# Mutating a nanobody against a Saprospiraceae sporulation protein

The target, a sporulation protein from a Saprospiraceae bacterium, or possibly one domain of it: MFGQIKRMLGIEGVKIDVEVNQPVKLSTGMASGKVRLITIMDSEVTNINIRIIEKYHRGRKKDKLIDEYNVGSMDLNEGFSLKKDEIIEIPFELPFKYYQSEMDKIQDKNFLAAGIVKMAKFIKGVKSEYRIEAEAIVKGTKLNPVSKKDILVQS

The starting nanobody: QVQLQESGGGLVQPGGSLRLSCTASESISNLYIMGWYRQISGKERELVARIFIYFDLIDYSDSVKGRFTITRDNTKNTVYLQMNSLKRGDTAVYYCNAKRYVNGKTEDIWGQGTQVTVSS

Folding the sequences together gives this model.
Amino acid sequence: MFGQIKRMLGIEGVKIDVEVNQPVKLSTGMASGKVRLITIMDSEVTNINIRIIEKYHRGRKKDKLIDEYNVGSMDLNEGFSLKKDEIIEIPFELPFKYYQSEMDKIQDKNFLAAGIVKMAKFIKGVKSEYRIEAEAIVKGTKLNPVSKKDILVQS
Amino acid sequence: QVQLQESGGGLVQPGGSLRLSCTASESISNLYIMGWYRQISGKERELVARIFIYFDLIDYSDSVKGRFTITRDNTKNTVYLQMNSLKRGDTAVYYCNAKRYVNGKTEDIWGQGTQVTVSS
């Protein structure tokens, strides 16, 4: 009884960790790494979803707006069983699209324009932060385990 | 072959403290769990404490919660067990354990054990 309740809440079950090779270069459009899973009780995983989220900040102070974009996702949809204390590693390569603003396109075209675009972005308070999320879909649990990591991204 | 070497065992009075150390002979690739088990004379080996390396998780047996603390030095291939408020029932051989992932399988590495005796 008590162990069944903990499993339904995801307390004593599957754990997931995502590792991404860093830095991630935006120009490649590809993030690579691996997910790691372990369980402290026998479990069945039906899917692993991996996604990259861009957190786009604009505005300042009281006028600050935050938008989140899914810029790439994939499913590792082979079901498998995990025995207690079993460890599994699964490599992945995740294509993603980076959003390129009109100013980013100008910046890419020449060196002097790049300096002007950087200054304009600073003045407007625009920035993007990236994270990767990996979620294991575990049979019989209501709270699936999730790993979230900020990622270092290079232009 | 990776080997685990325990140290810090000994004789202590009830209420006393000991600190166990376990050092791997070399860096363990794909190390996932490091921890301590103990074997009380006449009983099966039981979990004391373990650290899940990649998962923000430390697991203690109920009999040691609040008295024992496990920590890891990421730079020295070493795990420690600080044992406070020791009781006569903590008398056992304490074994270091590491679990790693090799060729698609979990592999256990065990130390030789160190005796802890709690007696007045």
């Amino acid at each position: 009884m008590f162990g069944q309740i903990k499993r339904m809440l995801g307390i004593e079950g599957v754990k997931i960790d995502v590792e991404v090779n860093q830095p991630v270069k935006l120009s490649t459009g590809m993030a690579s790494g691996k997910v790691r899973l372990i369980t402290i009780m026998d479990s069945e995983v039906t899917n692993i979803n991996i996604r990259i989220i861009e957190k786009y900040h604009r505005g300042r102070k009281k006028d600050k707006l935050i938008d989140e974009y899914n810029v790439g996702s994939m499913d590792l949809n082979e079901g498998f069983s995990l025995k207690k204390d079993e460890i599994i590693e699964i490599p992945f390569e995740l294509p993603f699209k980076y959003y390129q603003s009109e100013m980013d396109k100008i910046q890419d075209k020449n060196f002097l324009a790049a300096g002007i675009v950087k200054m304009a972005k600073f003045i407007k308070g625009v920035k993007s932060e990236y994270r990767i999320e990996a979620e294991a879909i575990v049979k019989g649990t209501k709270l699936n385990p999730v790993s979230k990591k900020d990622i270092l991204v290079q232009s | 072959q990776v080997q685990l070497q325990e140290s810090g065992g000994g004789l202590v009075q009830p209420g006393g403290s000991l600190r166990l150390s376990c050092t791997a002979s070399e860096s363990i690739s794909n190390l996932y769990i490091m921890g301590w088990y103990r074997q009380i004379s006449g009983k099966e080996r039981e979990l004391v404490a373990r650290i899940f390396i990649y998962f923000d998780l430390i697991d203690y047996s109920d009999s040691v919660k609040g008295r024992f603390t496990i920590t890891r030095d990421n730079t020295k291939n070493t795990v420690y067990l600080q044992m406070n408020s020791l009781k006569r029932g903590d008398t056992a051989v304490y074994y270091c354990n590491a679990k790693r992932y090799v060729n698609g399988k979990t592999e256990d590495i065990w130390g030789q054990g160190t005796q802890v005796t709690v007696s007045s």

The site lies mostly on the target's strands, at K15 to D17, R36 to I38 and D85 to E89, where hydrophobic I38 and I87 sit among charged neighbours. From the nanobody's CDR2 loop, F52, Y54 and F55 cover the first two stretches, while R50 reaches the third. Y32 in CDR1 and Y101 in CDR3 both meet target I87.

All structures and outcomes here are computed rather than measured, with each effect drawn from comparing predicted interfaces. Mutations are always in the nanobody, and numbering runs sequentially along each chain, without an antibody scheme.

1. Once R50L is made, the predicted interaction with the target is severely undermined. R50 forms a salt bridge with target D85, which leucine cannot do, and the candidate has no reliable placement on the target. The charge pair probably helps anchor CDR2. The starting design remains the running best.

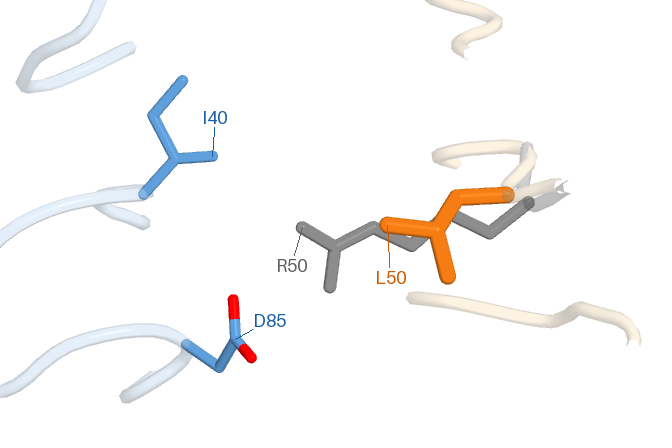
R50L overlaid on the earlier pose near target I40 and D85, with the old side chain gray, the new one orange and target residues blue. Throughout, dashed lines are the polar contacts of just the one model drawn; the description keeps to bonds found in a majority of the models.

2. The R50M+F52L+Y101R candidate is predicted to bind the target far worse. It alters the salt bridge to target D85, the ring on target I38 and the ring across target I87 and E89. No convincing complex emerges. Losing R50 again could be explanation enough, so the other mutations cannot be judged.

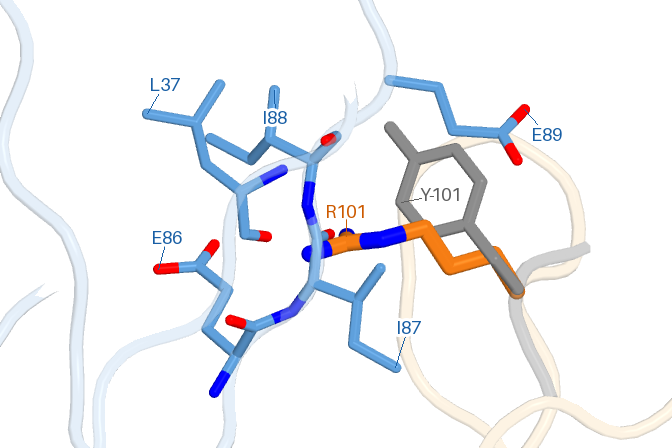
Y101R overlaid on the earlier pose, beside target L37 and E86 to E89.

3. Here Y32D is examined. Predicted binding is greatly diminished by it, and the nanobody's position becomes uncertain. Y32 rests against target I87, and a short, charged aspartate is probably a poor substitute for an aromatic ring on that hydrophobic side chain.

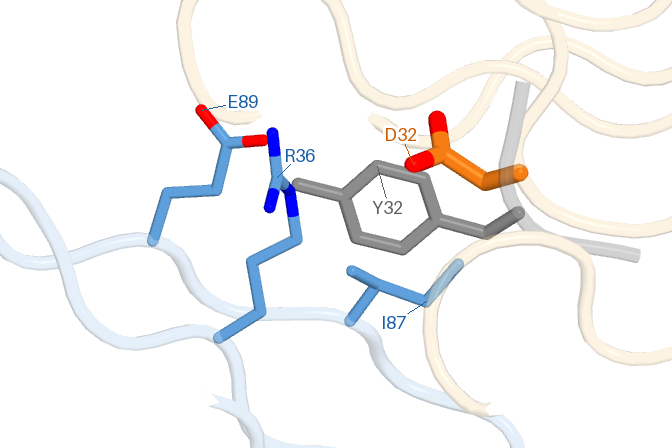
Y32D with target R36, I87 and E89.

4. Once F52L+V102R+T106N is made, the modelled interaction is strengthened, and this becomes the running best. In CDR3, T106 only grazes the target, whereas N106 lies against target E86 and hydrogen-bonds to the I87 backbone. L52 keeps the contact with target I38, and R102 finds no steady partner. The pose also shifts: Y54 and F55 reach target I87, L57 meets target K15, and Y54 leaves target D17. The new hydrogen bond may help, but no mutation is isolated.

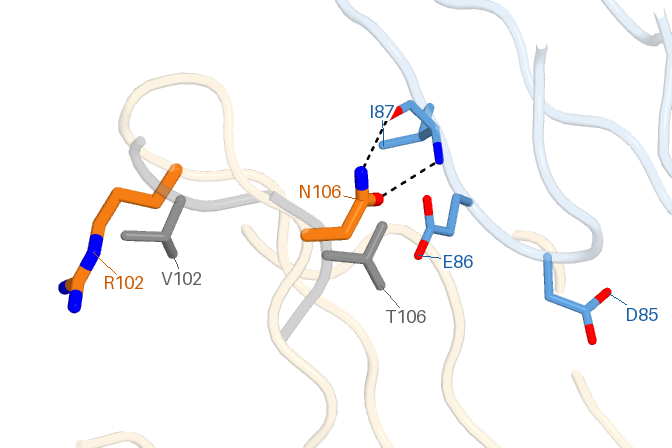
T106N and V102R with target D85, E86 and I87.

5. The S29N+Y32D+E107Y candidate is expected to bind far worse, and it cannot be placed reliably. In the running best, S29 and E107 make no lasting contact, while Y32 touches target I38, E86 and I87 and hydrogen-bonds to the D85 backbone. Given candidate 3, Y32D is the likeliest cause.

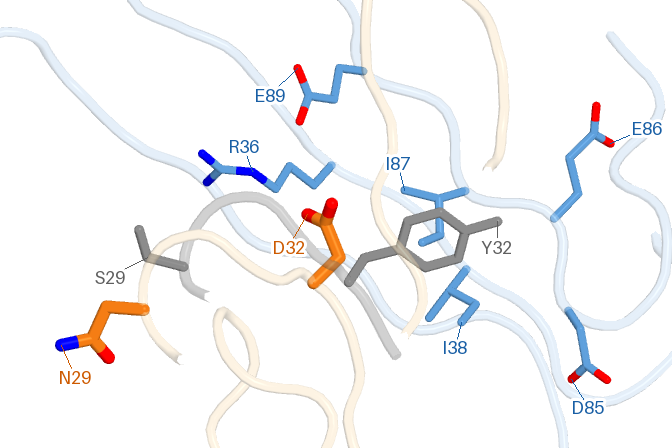
Y32D and S29N with target R36, I38, D85 to I87 and E89.

6. Here L57F+N106D is examined. Computed binding is diminished by the pair. In CDR2, F57 meets target K15 as leucine does. D106, however, gives up the backbone hydrogen bond and only brushes target I87, while Y101 loses target I88. Aspartate lacks asparagine's side-chain hydrogen-bond donor and brings negative charge toward an acidic strand, either of which could hurt.

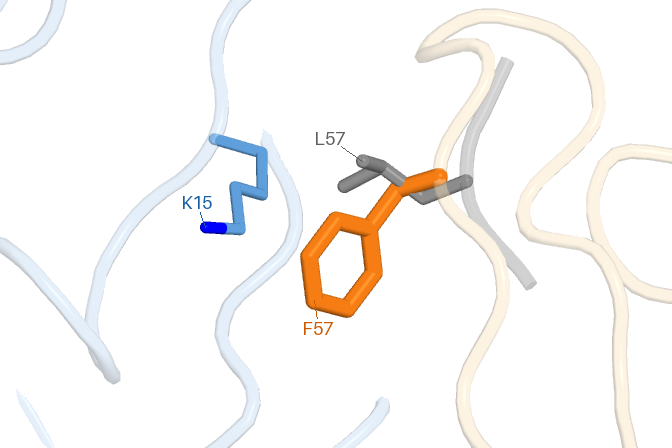
L57F beside target K15.

7. Once L57F is made alone, the predicted interaction is strengthened, giving a new running best. F57 stays on target K15, L52 now reaches that lysine too, and Y54 regains target D17. The broader ring may cover lysine's hydrocarbon stem better. This also points to N106D as the liability in candidate 6.

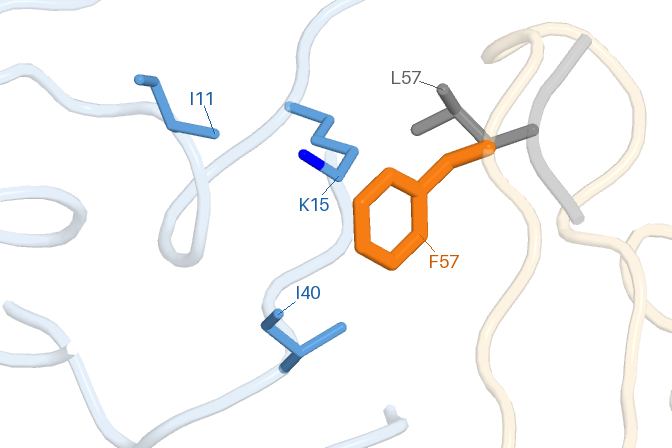
L57F with target I11, K15 and I40.

8. The K99R+R102V candidate is predicted to bind better and becomes the running best. In CDR3, K99 hardly reaches target D85, but R99 hydrogen-bonds to its backbone and leans on target I87. Position 102, valine again, still has no steady contact, so arginine's longer reach and flat, donor-rich tip are the likelier explanation, though the mutations are not separated.

Elsewhere, Y32 gains a hydrogen bond to target R36, and F55 trades target I87 for L37. L52 loses target K15, N106 loses target E86, and framework K65 comes near the like-charged target K6.

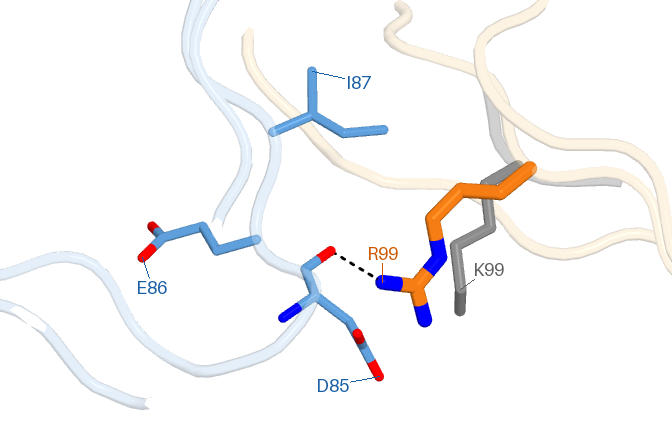
K99R with target D85, E86 and I87.

9. Here F55L+R99V is examined. Modelled binding is sharply diminished, leaving no dependable pose. F55 spans target K15 to D17 and R36 to I38, a surface that leucine probably covers less well. Valine cannot reproduce R99's side-chain hydrogen bond to target D85. Either loss could be responsible.

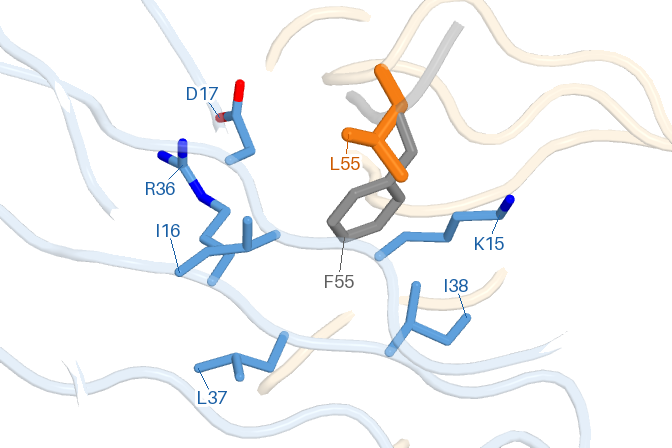
F55L with target K15 to D17 and R36 to I38.

10. Once N30K+Y101H is made, the predicted interaction is undermined. In CDR1, N30's faint contact with target E89 disappears. Y101 lies across target I87, I88 and E89, but the smaller, more polar histidine misses I88. L52 also leaves target I38 and N106 loses its hydrogen bond, suggesting that the pair loosens the wider interface.

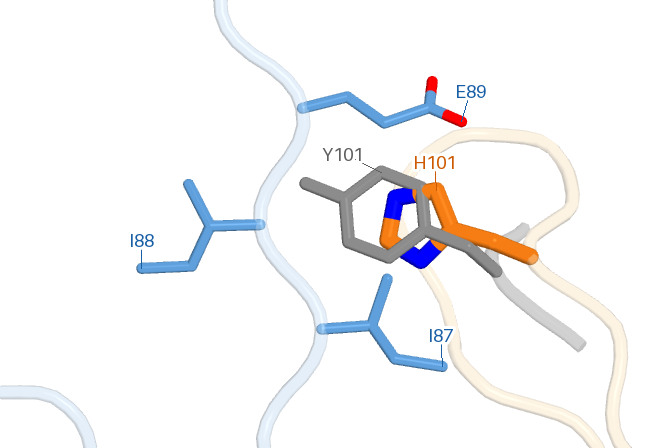
Y101H with target I87, I88 and E89.

11. The Y32R+L52F+D59K candidate is expected to bind far worse. Y32 hydrogen-bonds to target R36 and E89. R32 forms a salt bridge with that glutamate but sits close to the positive target K34 and R36. Where D59 skims target I40, K59 approaches another positive residue, target K84. F52 keeps target I38, while F55 loses target R36 and L37. Repulsion plausibly outweighs the new salt bridge.

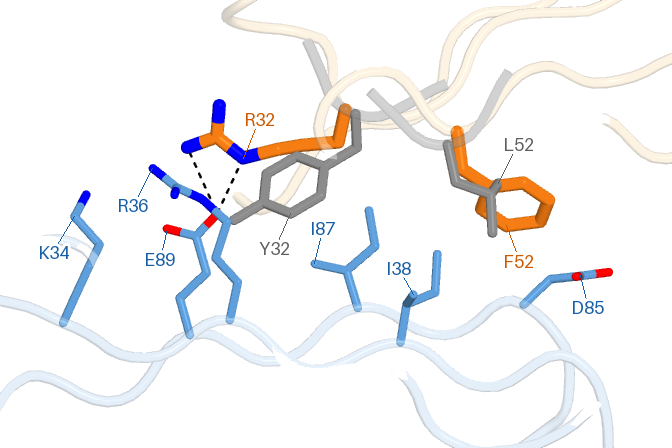
Y32R and L52F with target K34, R36, I38, D85, I87 and E89.

12. Here L52F+N106D is examined. Predicted binding is diminished by it. F52 touches target I40 as well as I38, and D106 retains both the contact with target I87 and the hydrogen bond to its backbone. The contacts do not explain the decline, although an unwelcome negative charge would fit both this result and candidate 6.

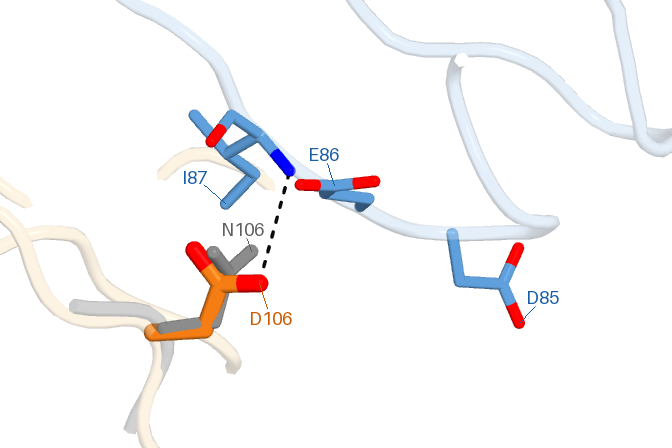
N106D with target D85, E86 and I87.

13. Once R99F is made, the computed interaction is badly undermined. R99 holds the target's D85 backbone and touches I87, whereas phenylalanine finds no stable contact. N106 also loses its hold on target I87. This single mutation suggests that arginine both grips the strand and helps keep CDR3 in position.

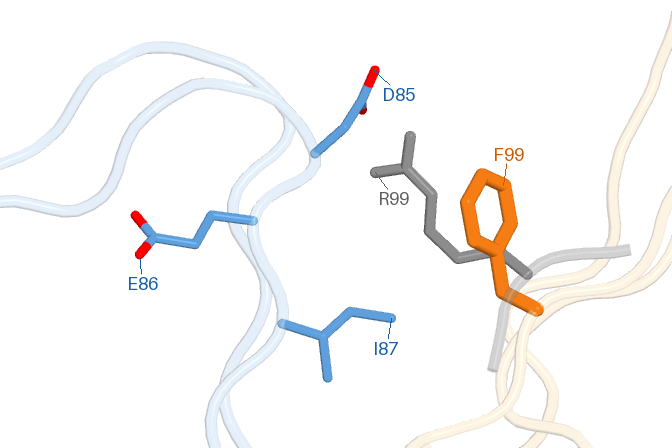
R99F with target D85, E86 and I87.

14. The R99F+N106Y candidate is predicted to bind far worse, with no trustworthy pose. Bulky rings replace the residues that hydrogen-bond to the target backbone at D85 and I87. Since R99F is so damaging alone, this says little about tyrosine at 106.

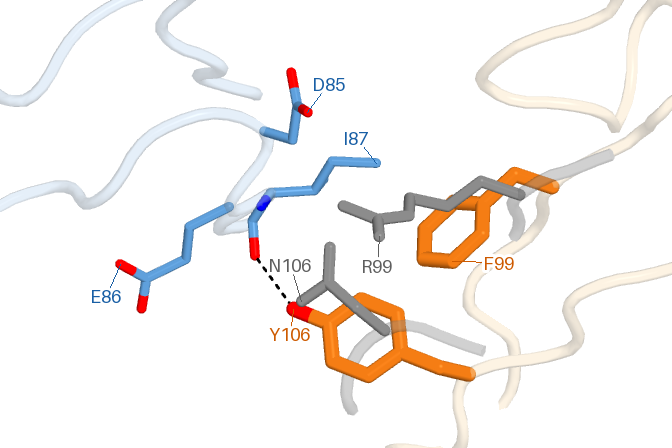
N106Y and R99F with target D85, E86 and I87.

15. Here Y54L+N106R is examined. Expected binding is greatly diminished, and the complex is too uncertain to read new contacts from. The mutations remove the ring lying against target D17 and R36 and the compact amide at target I87. Arginine may be too long for that backbone contact, but the two effects cannot be separated.

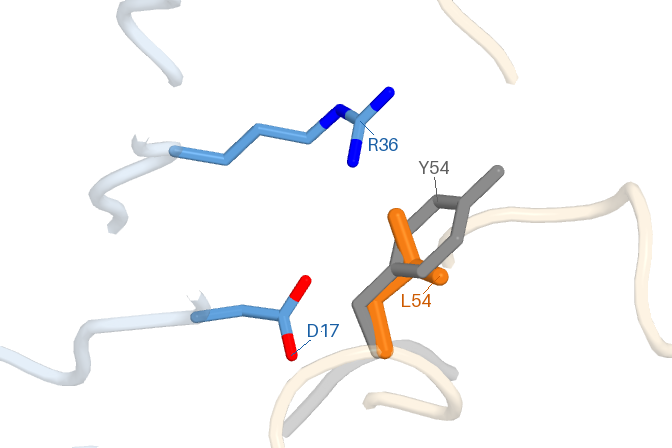
Y54L with target D17 and R36.

16. Once L52I+R99E+Y101N is made, the modelled interaction is undermined and the nanobody adopts a different pose. I52 leaves target I38 and only grazes I40 and D85. E99 keeps none of arginine's contacts, perhaps because the acidic strand repels it. N101 makes a backbone-to-backbone hydrogen bond with target I87 but lacks tyrosine's broad coverage.

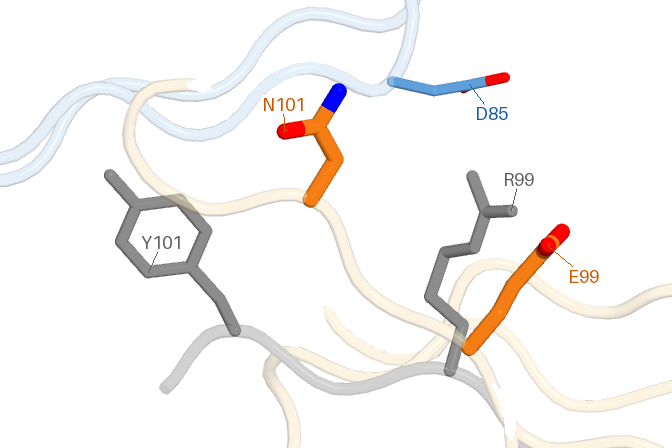
Y101N and R99E near target D85, with the old binder overlaid on the new pose.

17. The Y54W+D59Y candidate is predicted to bind far worse. W54 keeps target R36 but loses D17, and position 59 swaps a glancing contact with target I40 for one with E12. R99 gains contact with target D85. Tryptophan may fit less neatly than tyrosine, but these modest changes do not fully explain so large a drop.

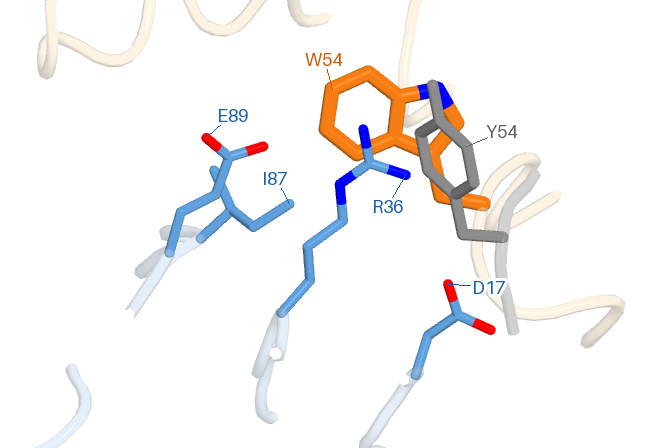
Y54W with target D17, R36, I87 and E89.

18. Here N106M is examined. Predicted binding is sharply diminished by it. Methionine still touches target I87, but the hydrogen bond to its backbone is gone, and R99 loses contact with that isoleucine too. Hydrophobic contact alone apparently cannot replace asparagine's polar amide.

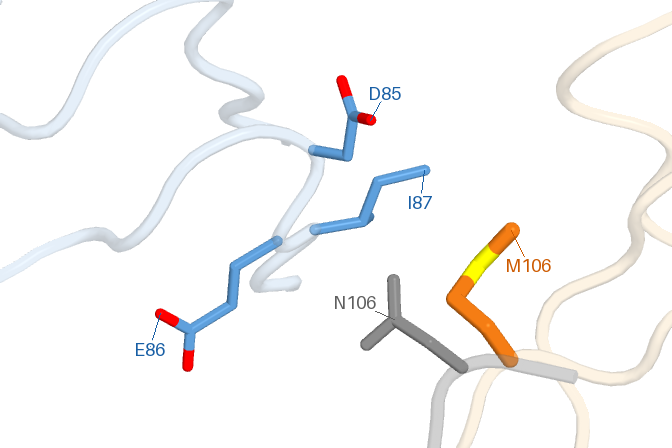
N106M with target D85, E86 and I87.

The overall best is candidate 8, which carries F52L+L57F+K99R+T106N: QVQLQESGGGLVQPGGSLRLSCTASESISNLYIMGWYRQISGKERELVARILIYFDFIDYSDSVKGRFTITRDNTKNTVYLQMNSLKRGDTAVYYCNARRYVNGKNEDIWGQGTQVTVSS

It is predicted to bind far better than the starting design, with moderate confidence in the modelled interface.

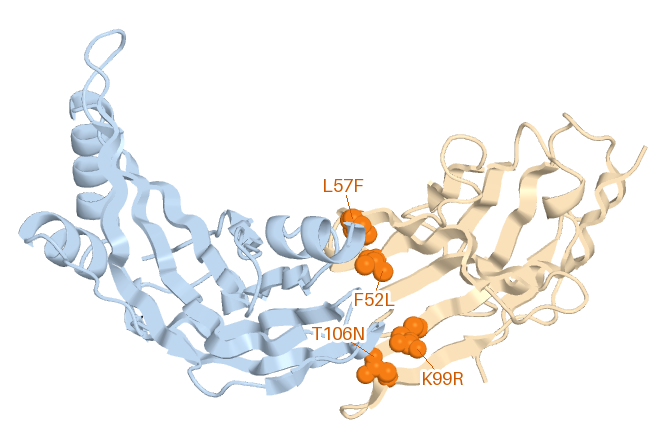
The final complex, with the target pale blue, the nanobody pale orange and side chains that differ from the start as orange spheres.

The predictions favor a binder that covers this target's strands with aromatic rings. F55 spans the K15 and R36 strands, Y54 lies against target D17 and R36, and F57 covers target K15 and I40. Y32 and Y101 meet target I87 and E89, with Y32 supplying hydrogen bonds as well. Leucine at 52 suffices for target I38. Of the retained mutations, only L57F shows its benefit in isolation.

Along the target's acidic D85 to E89 strand, the predictions also favor specific polar partners: R50 for a salt bridge to D85, and R99 and N106 for hydrogen bonds to the backbone. They disfavor hydrophobic replacements at those three positions, aspartate at 32 and probably at 106, and, on the evidence of combined mutations, added positive charge near target K34, R36 and K84.